The target was L-rhamnose mutarotase from an Acidobacteriota bacterium: MRQAFILTIRPGMEERYRETHRAVWPELIVEASRAGIRNHSSFVNGRTVFVYVEADNIDEANEKLMQVPIKLRWNKFMEDILEPGSTPLEEVFHMD

The starting binder was an antibody Fv: VH: QVQLLESGAVLARPGTSVKISCKASGFDFTLVFMHWVKQRPGQGLEWIGGNYLGNGMTMYDPKFQGRVTITADTSTSTVFMELSSLRSEDTAVYYCARSDDYGSDYWGQGTLVTVSS VL: DIQMTQSPSSLSASVGDRVTITCKASQDIVELLSWYQQKPEKAPKSLIYYADNLKDGVPSRFSGSGSGTDYTLTISSLQPEDFATYYCLQPMSLPGTFGGGTKVEIK

This is the structural model for those sequences.
């Protein structure tokens, strides 16, 4: 299963977003992978972030990850960098 | 029971290589980040590198880049650290360790590497 | 790299004393800080994770506190088995970095 969405970086936080994502917390990466997240990519243009993720069951993986302490700390850490909310994207094409 | 069992002490000559093993039991070592830590006699702890097999991630401290190689054998649940071009300052105890989000840090017993001419 | 400045490097104390050890990070580590105890010729032992969470089986006389860049390990009433070297670690970013250690010795 695949999921994509848009996040918005707060004005002036563009480099801070890049900096934090060049060195994502190792334990967060491990816990995301344990929850079933695969192929997580974040793409940035200006203040717009495109996030792409894969999992066998997206809803189950997201539910597990939202209960993991390191993820909650990451979300709090990102509050000063990202505007709240996300814009879901519809998948209109896929090729293996 | 979670256990990390390291290979035995090594005496080595300068300029050679050593490969240390760390056998994991009681957990799936492919699901955690595995670390290597150096401690010189009478000195503090120094992170060397680590790996996470779940996504193929391997990381090294730049101070050790080019001389350290971390690999794994999933069939034997064993992580390896190879240190090349050995020098006298590489004389140390080398620990393998695991960590997770809940502070479940388990350490091997340490492998003494002695580099002498 | 995130640098961890641990102090003091050593201290002398008596059984029953209250001991405090501090670590200062070169940047905000968001309470992602662990404390370890190491006795001579032994592997380090985890005491505290996420700055203030006591690992199971660790005596309640150990506590951690702090936020941002400043963190403290406290031993409320020192026991004979607590004479050891203590290390902080930030595992937030790689390379993970340890404080220089604090040797707690018998006065």
């Amino acid at each position: 299963m695949r999921q994509a969405f848009i996040l918005t970086i707060r004005p002036g936080m563009e480099e801070r977003y890049r900096e934090t994502h060049r060195a994502v917390w190792p334990e967060l990466i491990v816990e995301a992978s344990r929850a079933g997240i695969r192929n997580h990519s974040s793409f940035v243009n200006g203040r717009t972030v495109f996030v792409y993720v894969e999992a066998d069951n997206i809803d189950e993986a997201n539910e597990k990850l939202m209960q993991v302490p390191i993820k909650l700390r990451w979300n709090k850490f990102m509050e000063d960098i990202l505007e709240p909310g996300s814009t879901p994207l519809e998948e209109v094409f896929h090729m293996d | 029971q979670v256990q990390l069992l390291e290979s035995g002490a090594v005496l080595a000559r300068p300029g050679t290589s050593v490969k240390i093993s760390c056998k994991a039991s009681g957990f799936d070592f492919t699901l955690v980040f595995m670390h290597w830590v150096k401690q010189r006699p009478g000195q503090g702890l120094e992170w060397i590198g680590g790996n996470y097999l779940g996504n193929g991630m391997t990381m090294y401290d730049p101070k050790f880049q080019g001389r350290v190689t971390i690999t794994a054998d999933t069939s034997t649940s064993t992580v390896f650290m190879e240190l090349s071009s050995l020098r006298s300052e590489d004389t140390a105890v080398y620990y393998c360790a695991r960590s997770d989000d809940y502070g479940s840090d388990y350490w091997g017993q340490g492998t003494l590497v002695t580099v002498s001419s | 790299d995130i640098q961890m400045t641990q102090s003091p490097s050593s201290l002398s104390a008596s059984v029953g004393d209250r001991v405090t050890i501090t670590c200062k990070a070169s940047q905000d580590i968001v309470e992602l800080l662990s404390w370890y105890q190491q006795k001579p010729e032994k592997a380090p032992k985890s005491l505290i994770y996420y700055a203030d969470n006591l690992k199971d089986g660790v005596p309640s006389r150990f506590s951690g506190s702090g936020s941002g860049t400043d963190y403290t390990l406290t031993i409320s009433s020192l026991q004979p088995e607590d004479f050891a070297t203590y290390y902080c670690l930030q595992p937030m970013s790689l390379p993970g970095t340890f404080g220089g250690g604090t040797k707690v010795e018998i006065k």

The site was a largely helical surface comprising target Trp25, Pro26, Glu27, Ile29, Val30, Ser33, Arg34, Pro69, Ile70, Arg73 and Phe77. Binder residues are labelled heavy or light and numbered sequentially along each chain. All structures and outcomes came from a prediction model and may not reflect real binding.

## Mutant 1: light Y50E

With light Y50E, the complex was predicted to be about as stable as before. In CDR-L2, the tyrosine had rested against target Pro69, Ile70 and Arg73. Glutamate kept only Arg73, forming a salt bridge, while heavy Phe33 gained target Pro26. Gains and losses may have balanced, and the starting design was retained.

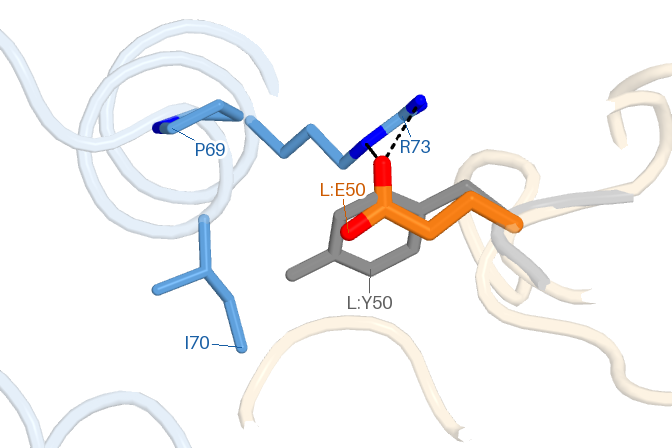
Light Y50E beside target Pro69, Ile70 and Arg73, with the old side chain gray, the new one orange and target residues blue. These views use one predicted model apiece and draw its polar contacts as dashes; the text follows the consensus of the predictions, so the two can differ.

## Mutant 2: light Y50T

The binder was changed by light Y50T, with no net effect on predicted binding. Threonine also kept only target Arg73, without a salt bridge, suggesting that the ring's other contacts counted for little in the starting design. The edit was not kept.

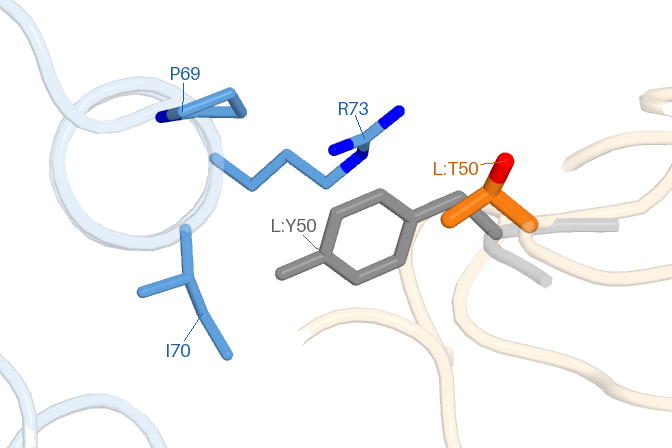
Light Y50T beside target Pro69, Ile70 and Arg73.

## Mutant 3: heavy L31E/light M92K

Against the starting design, heavy L31E/light M92K won on predicted binding. In CDR-H1, heavy Leu31 had made a backbone hydrogen bond to target Arg34, which the glutamate only grazed despite its complementary charge. In CDR-L3, lysine lay against target Trp25 as methionine had. Light Tyr50 also gained a hydrogen bond to target Glu27. Neither edit could be credited alone, and both were carried forward.

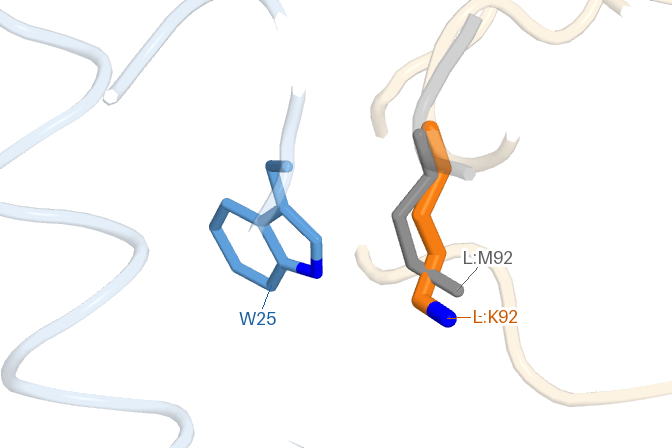
Light M92K beside target Trp25.

## Mutant 4: light Y50N

With light Y50N, the complex was expected to be far less stable than with the best design so far. The tyrosine had hydrogen-bonded to target Glu27 and touched Pro69 and Arg73, a span perhaps too long for asparagine. The mutant could not be placed reliably, so its contacts were unknown.

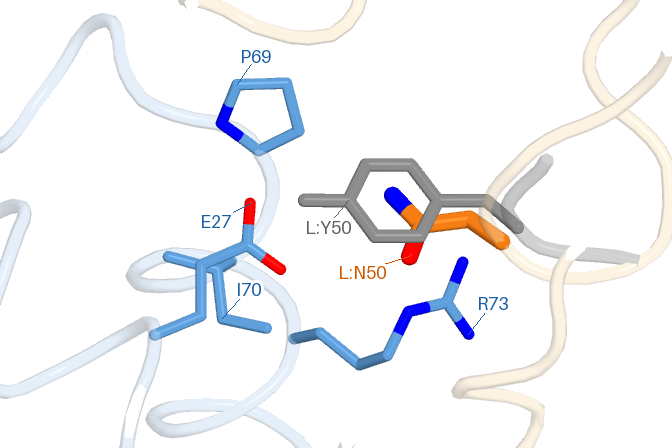
Light Y50N with target Glu27, Pro69, Ile70 and Arg73.

## Mutant 5: light L94I

Light L94I enhanced predicted binding and was carried forward. Both side chains at this CDR-L3 position met target Pro26. The β-branched isoleucine may have fitted the proline ring better, although the contacts showed no difference.

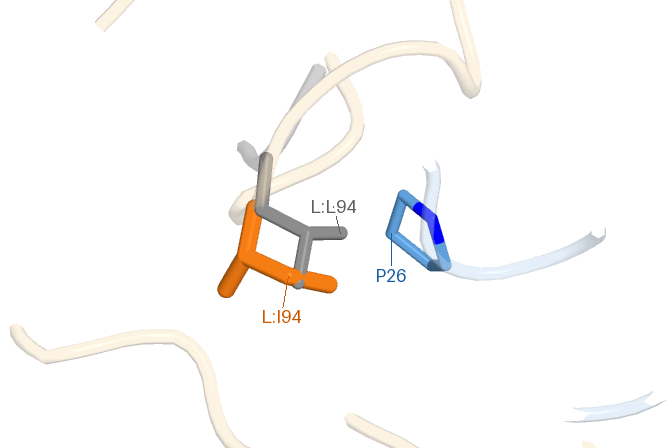
Light L94I beside target Pro26.

## Mutant 6: heavy V32Y

Against the best design so far, heavy V32Y lost on predicted binding. The valine had no persistent target contact, and tyrosine only brushed target Arg34. The larger ring may have disturbed CDR-H1 while offering little in return.

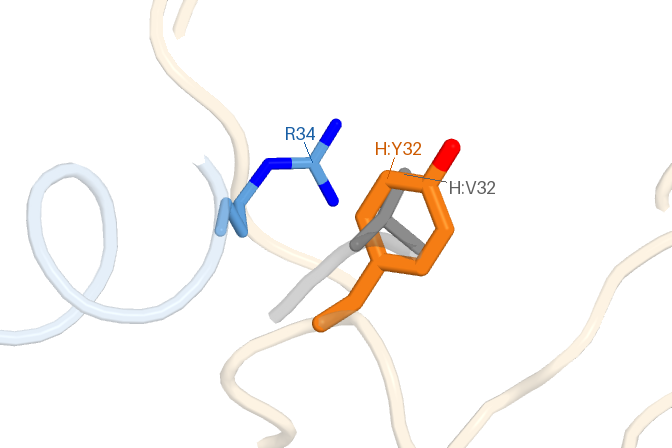
Heavy V32Y near target Arg34.

## Mutant 7: heavy M57L/light Y50A

With heavy M57L/light Y50A, the modelled complex was far less stable. In CDR-H2, leucine scarcely reached target Ile29, against which methionine had rested. Alanine gave up the tyrosine's hydrogen bond to target Glu27 and its contacts with Pro69 and Ile70, and only skimmed Arg73. Heavy Tyr102 gained target Ile70, but both edited positions had lost contact, and either could have been responsible.

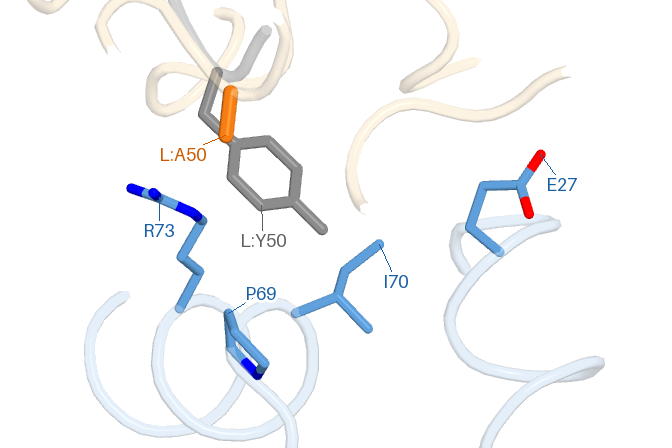
Light Y50A with target Glu27, Pro69, Ile70 and Arg73.

## Mutant 8: heavy E31W

Heavy E31W impaired predicted binding. In the best design so far, the glutamate's backbone hydrogen-bonded to target Arg34. Tryptophan leaned against that arginine instead, and heavy Tyr52 gained a hydrogen bond to target Ser33. These gains apparently did not repay the loss of the backbone bond or of a negative charge near the arginine.

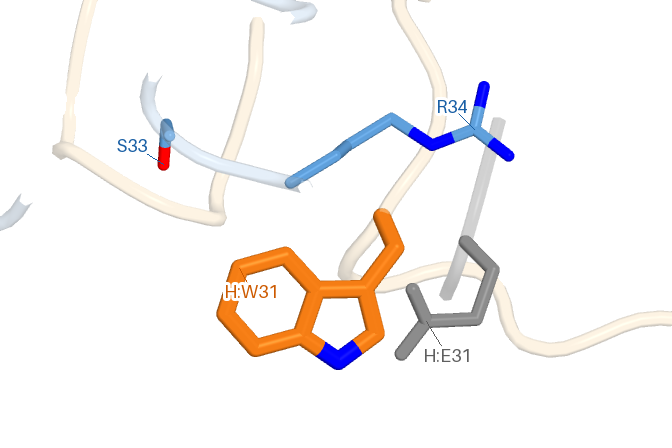
Heavy E31W with target Ser33 and Arg34.

## Mutant 9: heavy Y102S/light L32Y

Heavy Y102S/light L32Y fell far behind the best design so far on predicted binding. Heavy Tyr102, in CDR-H3, had lacked a lasting target contact, whereas light Leu32, in CDR-L1, had sat against target Trp25 and Ile70. A tyrosine might have crowded that hydrophobic spot, but the mutant gave no dependable binding arrangement to inspect.

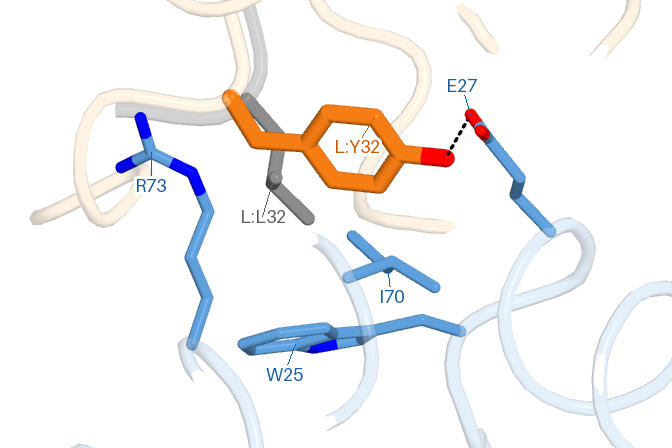
Light L32Y with target Trp25, Glu27, Ile70 and Arg73.

## Mutant 10: light E31V/N53I

With light E31V/N53I, the complex was predicted to be much less stable. Both original residues had been at the fringe of target Arg73; valine made fuller contact, while isoleucine stayed marginal. Heavy Asp101 gained target Val68 and Glu27, including a backbone hydrogen bond to the latter, but light Tyr50 no longer rested against Glu27. Replacing polar groups with hydrocarbon beside an arginine may have been costly.

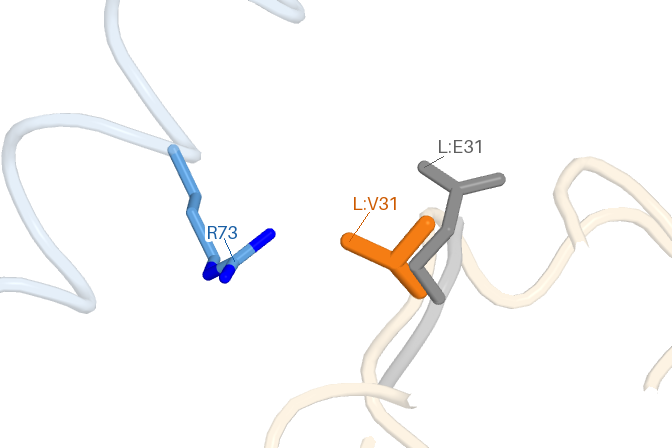
Light E31V beside target Arg73.

## Mutant 11: light Y50W

Light Y50W weakened predicted binding. Tryptophan preserved the hydrogen bond to target Glu27 and the contacts with Pro69, Ile70 and Arg73, but light Leu32 lost target Ile70. The wider ring may have displaced this neighbour.

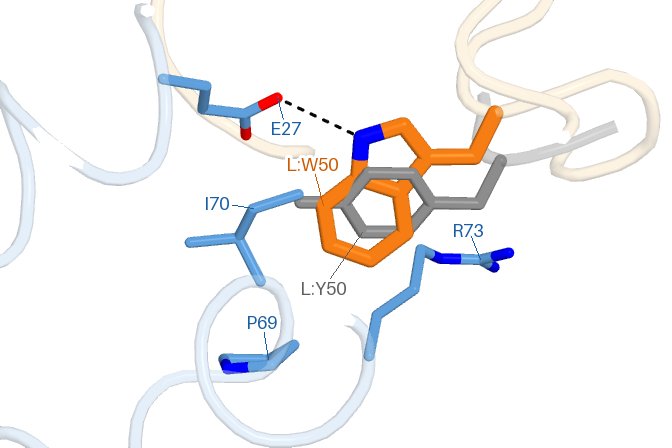
Light Y50W with target Glu27, Pro69, Ile70 and Arg73.

## Mutant 12: light L32Y/P91L

Against the best design so far, light L32Y/P91L lost heavily on predicted binding. The edits replaced the leucine at target Trp25 and Ile70 and a CDR-L3 proline that just reached target Pro26. The mutant's placement was again uncertain. Light L32Y, shared with mutant 9, was the likelier cause, although it was never tested alone.

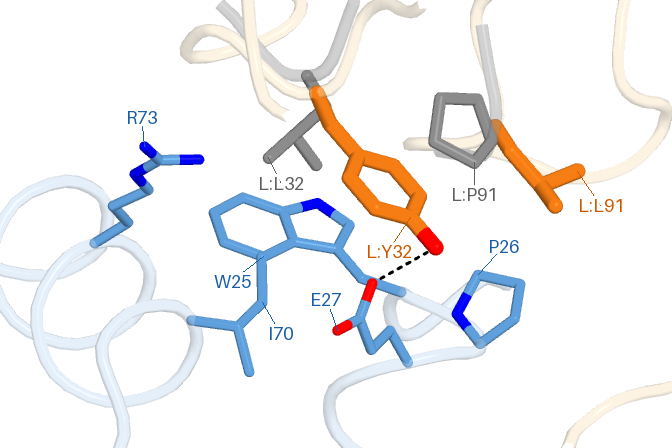
Light L32Y/P91L with target Trp25, Pro26, Glu27, Ile70 and Arg73.

## Mutant 13: light P91F

With light P91F, the complex was expected to be more stable, and the edit was carried forward. Phenylalanine turned a glancing contact with target Pro26 into a full one. Aromatic faces pair well with proline rings, which plausibly explained the gain.

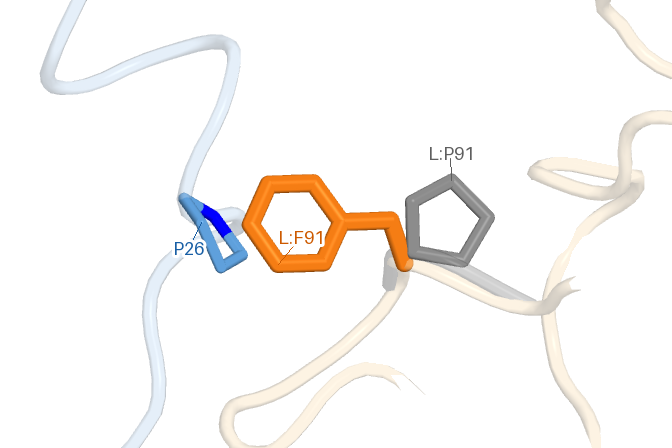
Light P91F beside target Pro26.

## Mutant 14: heavy Y102S/light Y50E

Heavy Y102S/light Y50E impaired predicted binding. Neither residue at heavy 102 held a consistent target contact. The glutamate formed a salt bridge with target Arg73 but abandoned Pro69 and Ile70, and set a like charge near Glu27 where tyrosine had made a hydrogen bond. Light Phe91 gained target Glu27, while light Leu32 lost target Ile70. Light Y50E had been neutral before that hydrogen bond appeared, so its cost may have depended on the background, though the serine could also have contributed.

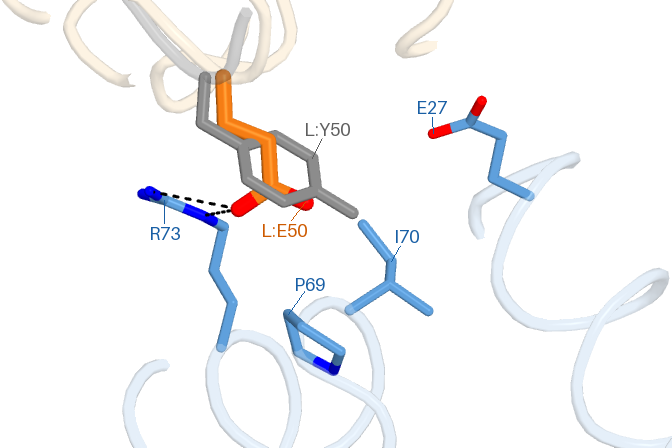
Light Y50E with target Glu27, Pro69, Ile70 and Arg73.

## Mutant 15: heavy Y102W

Heavy Y102W roughly tied with the best design so far on predicted binding and was not kept. Unlike the tyrosine, tryptophan hydrogen-bonded to target Glu27 and touched Val30. Heavy Met57 lost target Val30, however, so one contact may simply have replaced another.

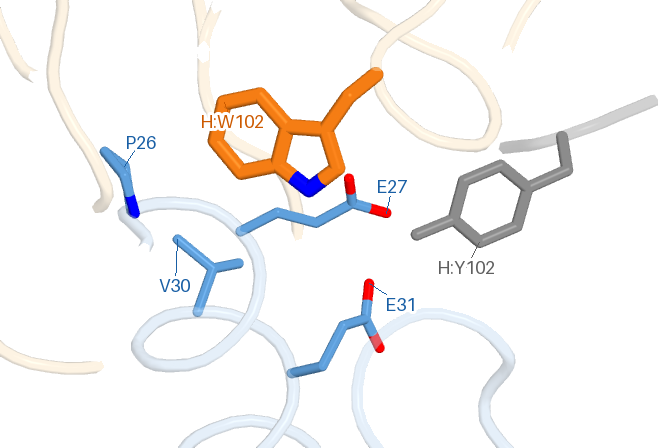
Heavy Y102W with target Pro26, Glu27, Val30 and Glu31, the old binder laid onto the new pose.

## Mutant 16: light E31L/F91V

With light E31L/F91V, the modelled complex was far less stable, and no trustworthy arrangement emerged. The edits removed both the acid bordering target Arg73 and the ring against target Pro26. Either loss could have mattered, in keeping with mutants 10 and 13.

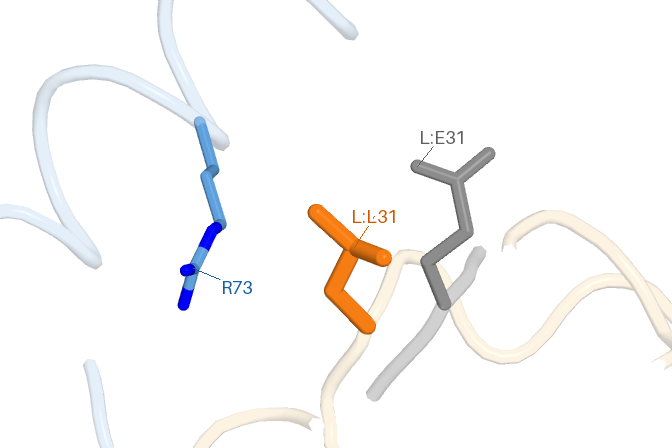
Light E31L with target Arg73.

## Mutant 17: light L32I

Light L32I reduced predicted binding. Isoleucine met target Trp25 and Ile70 just as leucine had, so the contacts did not explain the result. Branching closer to the backbone may have suited this position less well.

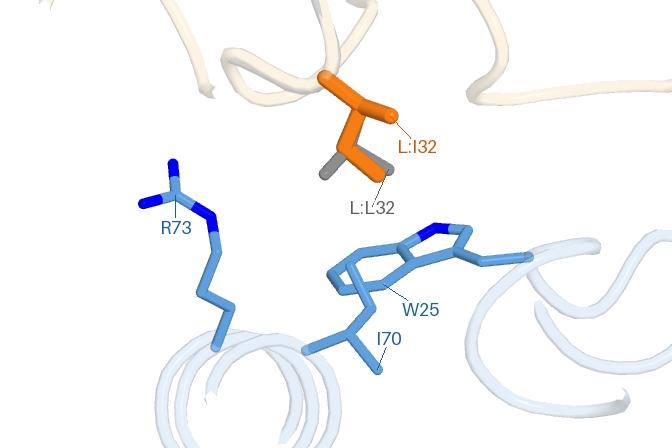
Light L32I with target Trp25, Ile70 and Arg73.

## The resulting design

The best design overall was mutant 13, which combined heavy L31E with light P91F/M92K/L94I: VH: QVQLLESGAVLARPGTSVKISCKASGFDFTEVFMHWVKQRPGQGLEWIGGNYLGNGMTMYDPKFQGRVTITADTSTSTVFMELSSLRSEDTAVYYCARSDDYGSDYWGQGTLVTVSS VL: DIQMTQSPSSLSASVGDRVTITCKASQDIVELLSWYQQKPEKAPKSLIYYADNLKDGVPSRFSGSGSGTDYTLTISSLQPEDFATYYCLQFKSIPGTFGGGTKVEIK

It was predicted to bind far better than the starting design, with moderate confidence in the modelled interface.

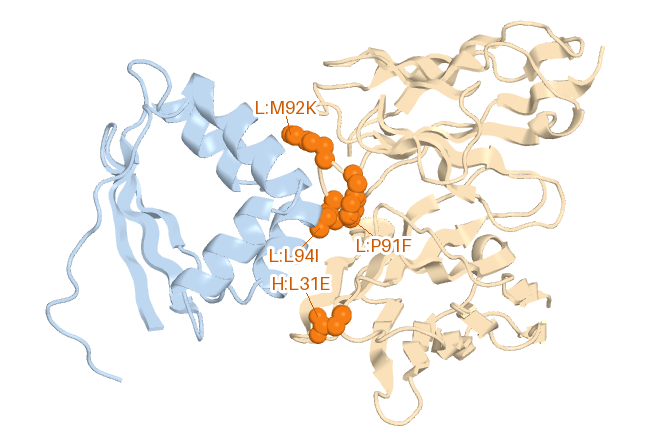
The whole final complex, with the target pale blue, the binder pale orange and side chains that differ from the start as orange spheres.

The predictions favored an interface carried largely by the light chain. Target Pro26 was best served by an aromatic ring at light 91 and isoleucine at light 94. Target Trp25 was covered by light Val30, Leu32 and Lys92, with leucine preferred to isoleucine at light 32. Once its hydrogen bond to target Glu27 had formed, light Tyr50, which also spanned Pro69, Ile70 and Arg73, outperformed every replacement tried. On the heavy chain, Phe33 and Met57 supplied hydrophobic contact with target Val30, Met57 also met Ile29, and Asn55 hydrogen-bonded to Ser33. Glutamate was preferred to tryptophan at heavy 31, beside target Arg34.

The predictions disfavored added bulk at heavy 31 and 32 and at light 50. Within paired edits, they also argued against tyrosine at light 32, short or acidic side chains at light 50, and hydrophobic replacements for light Glu31 beside target Arg73.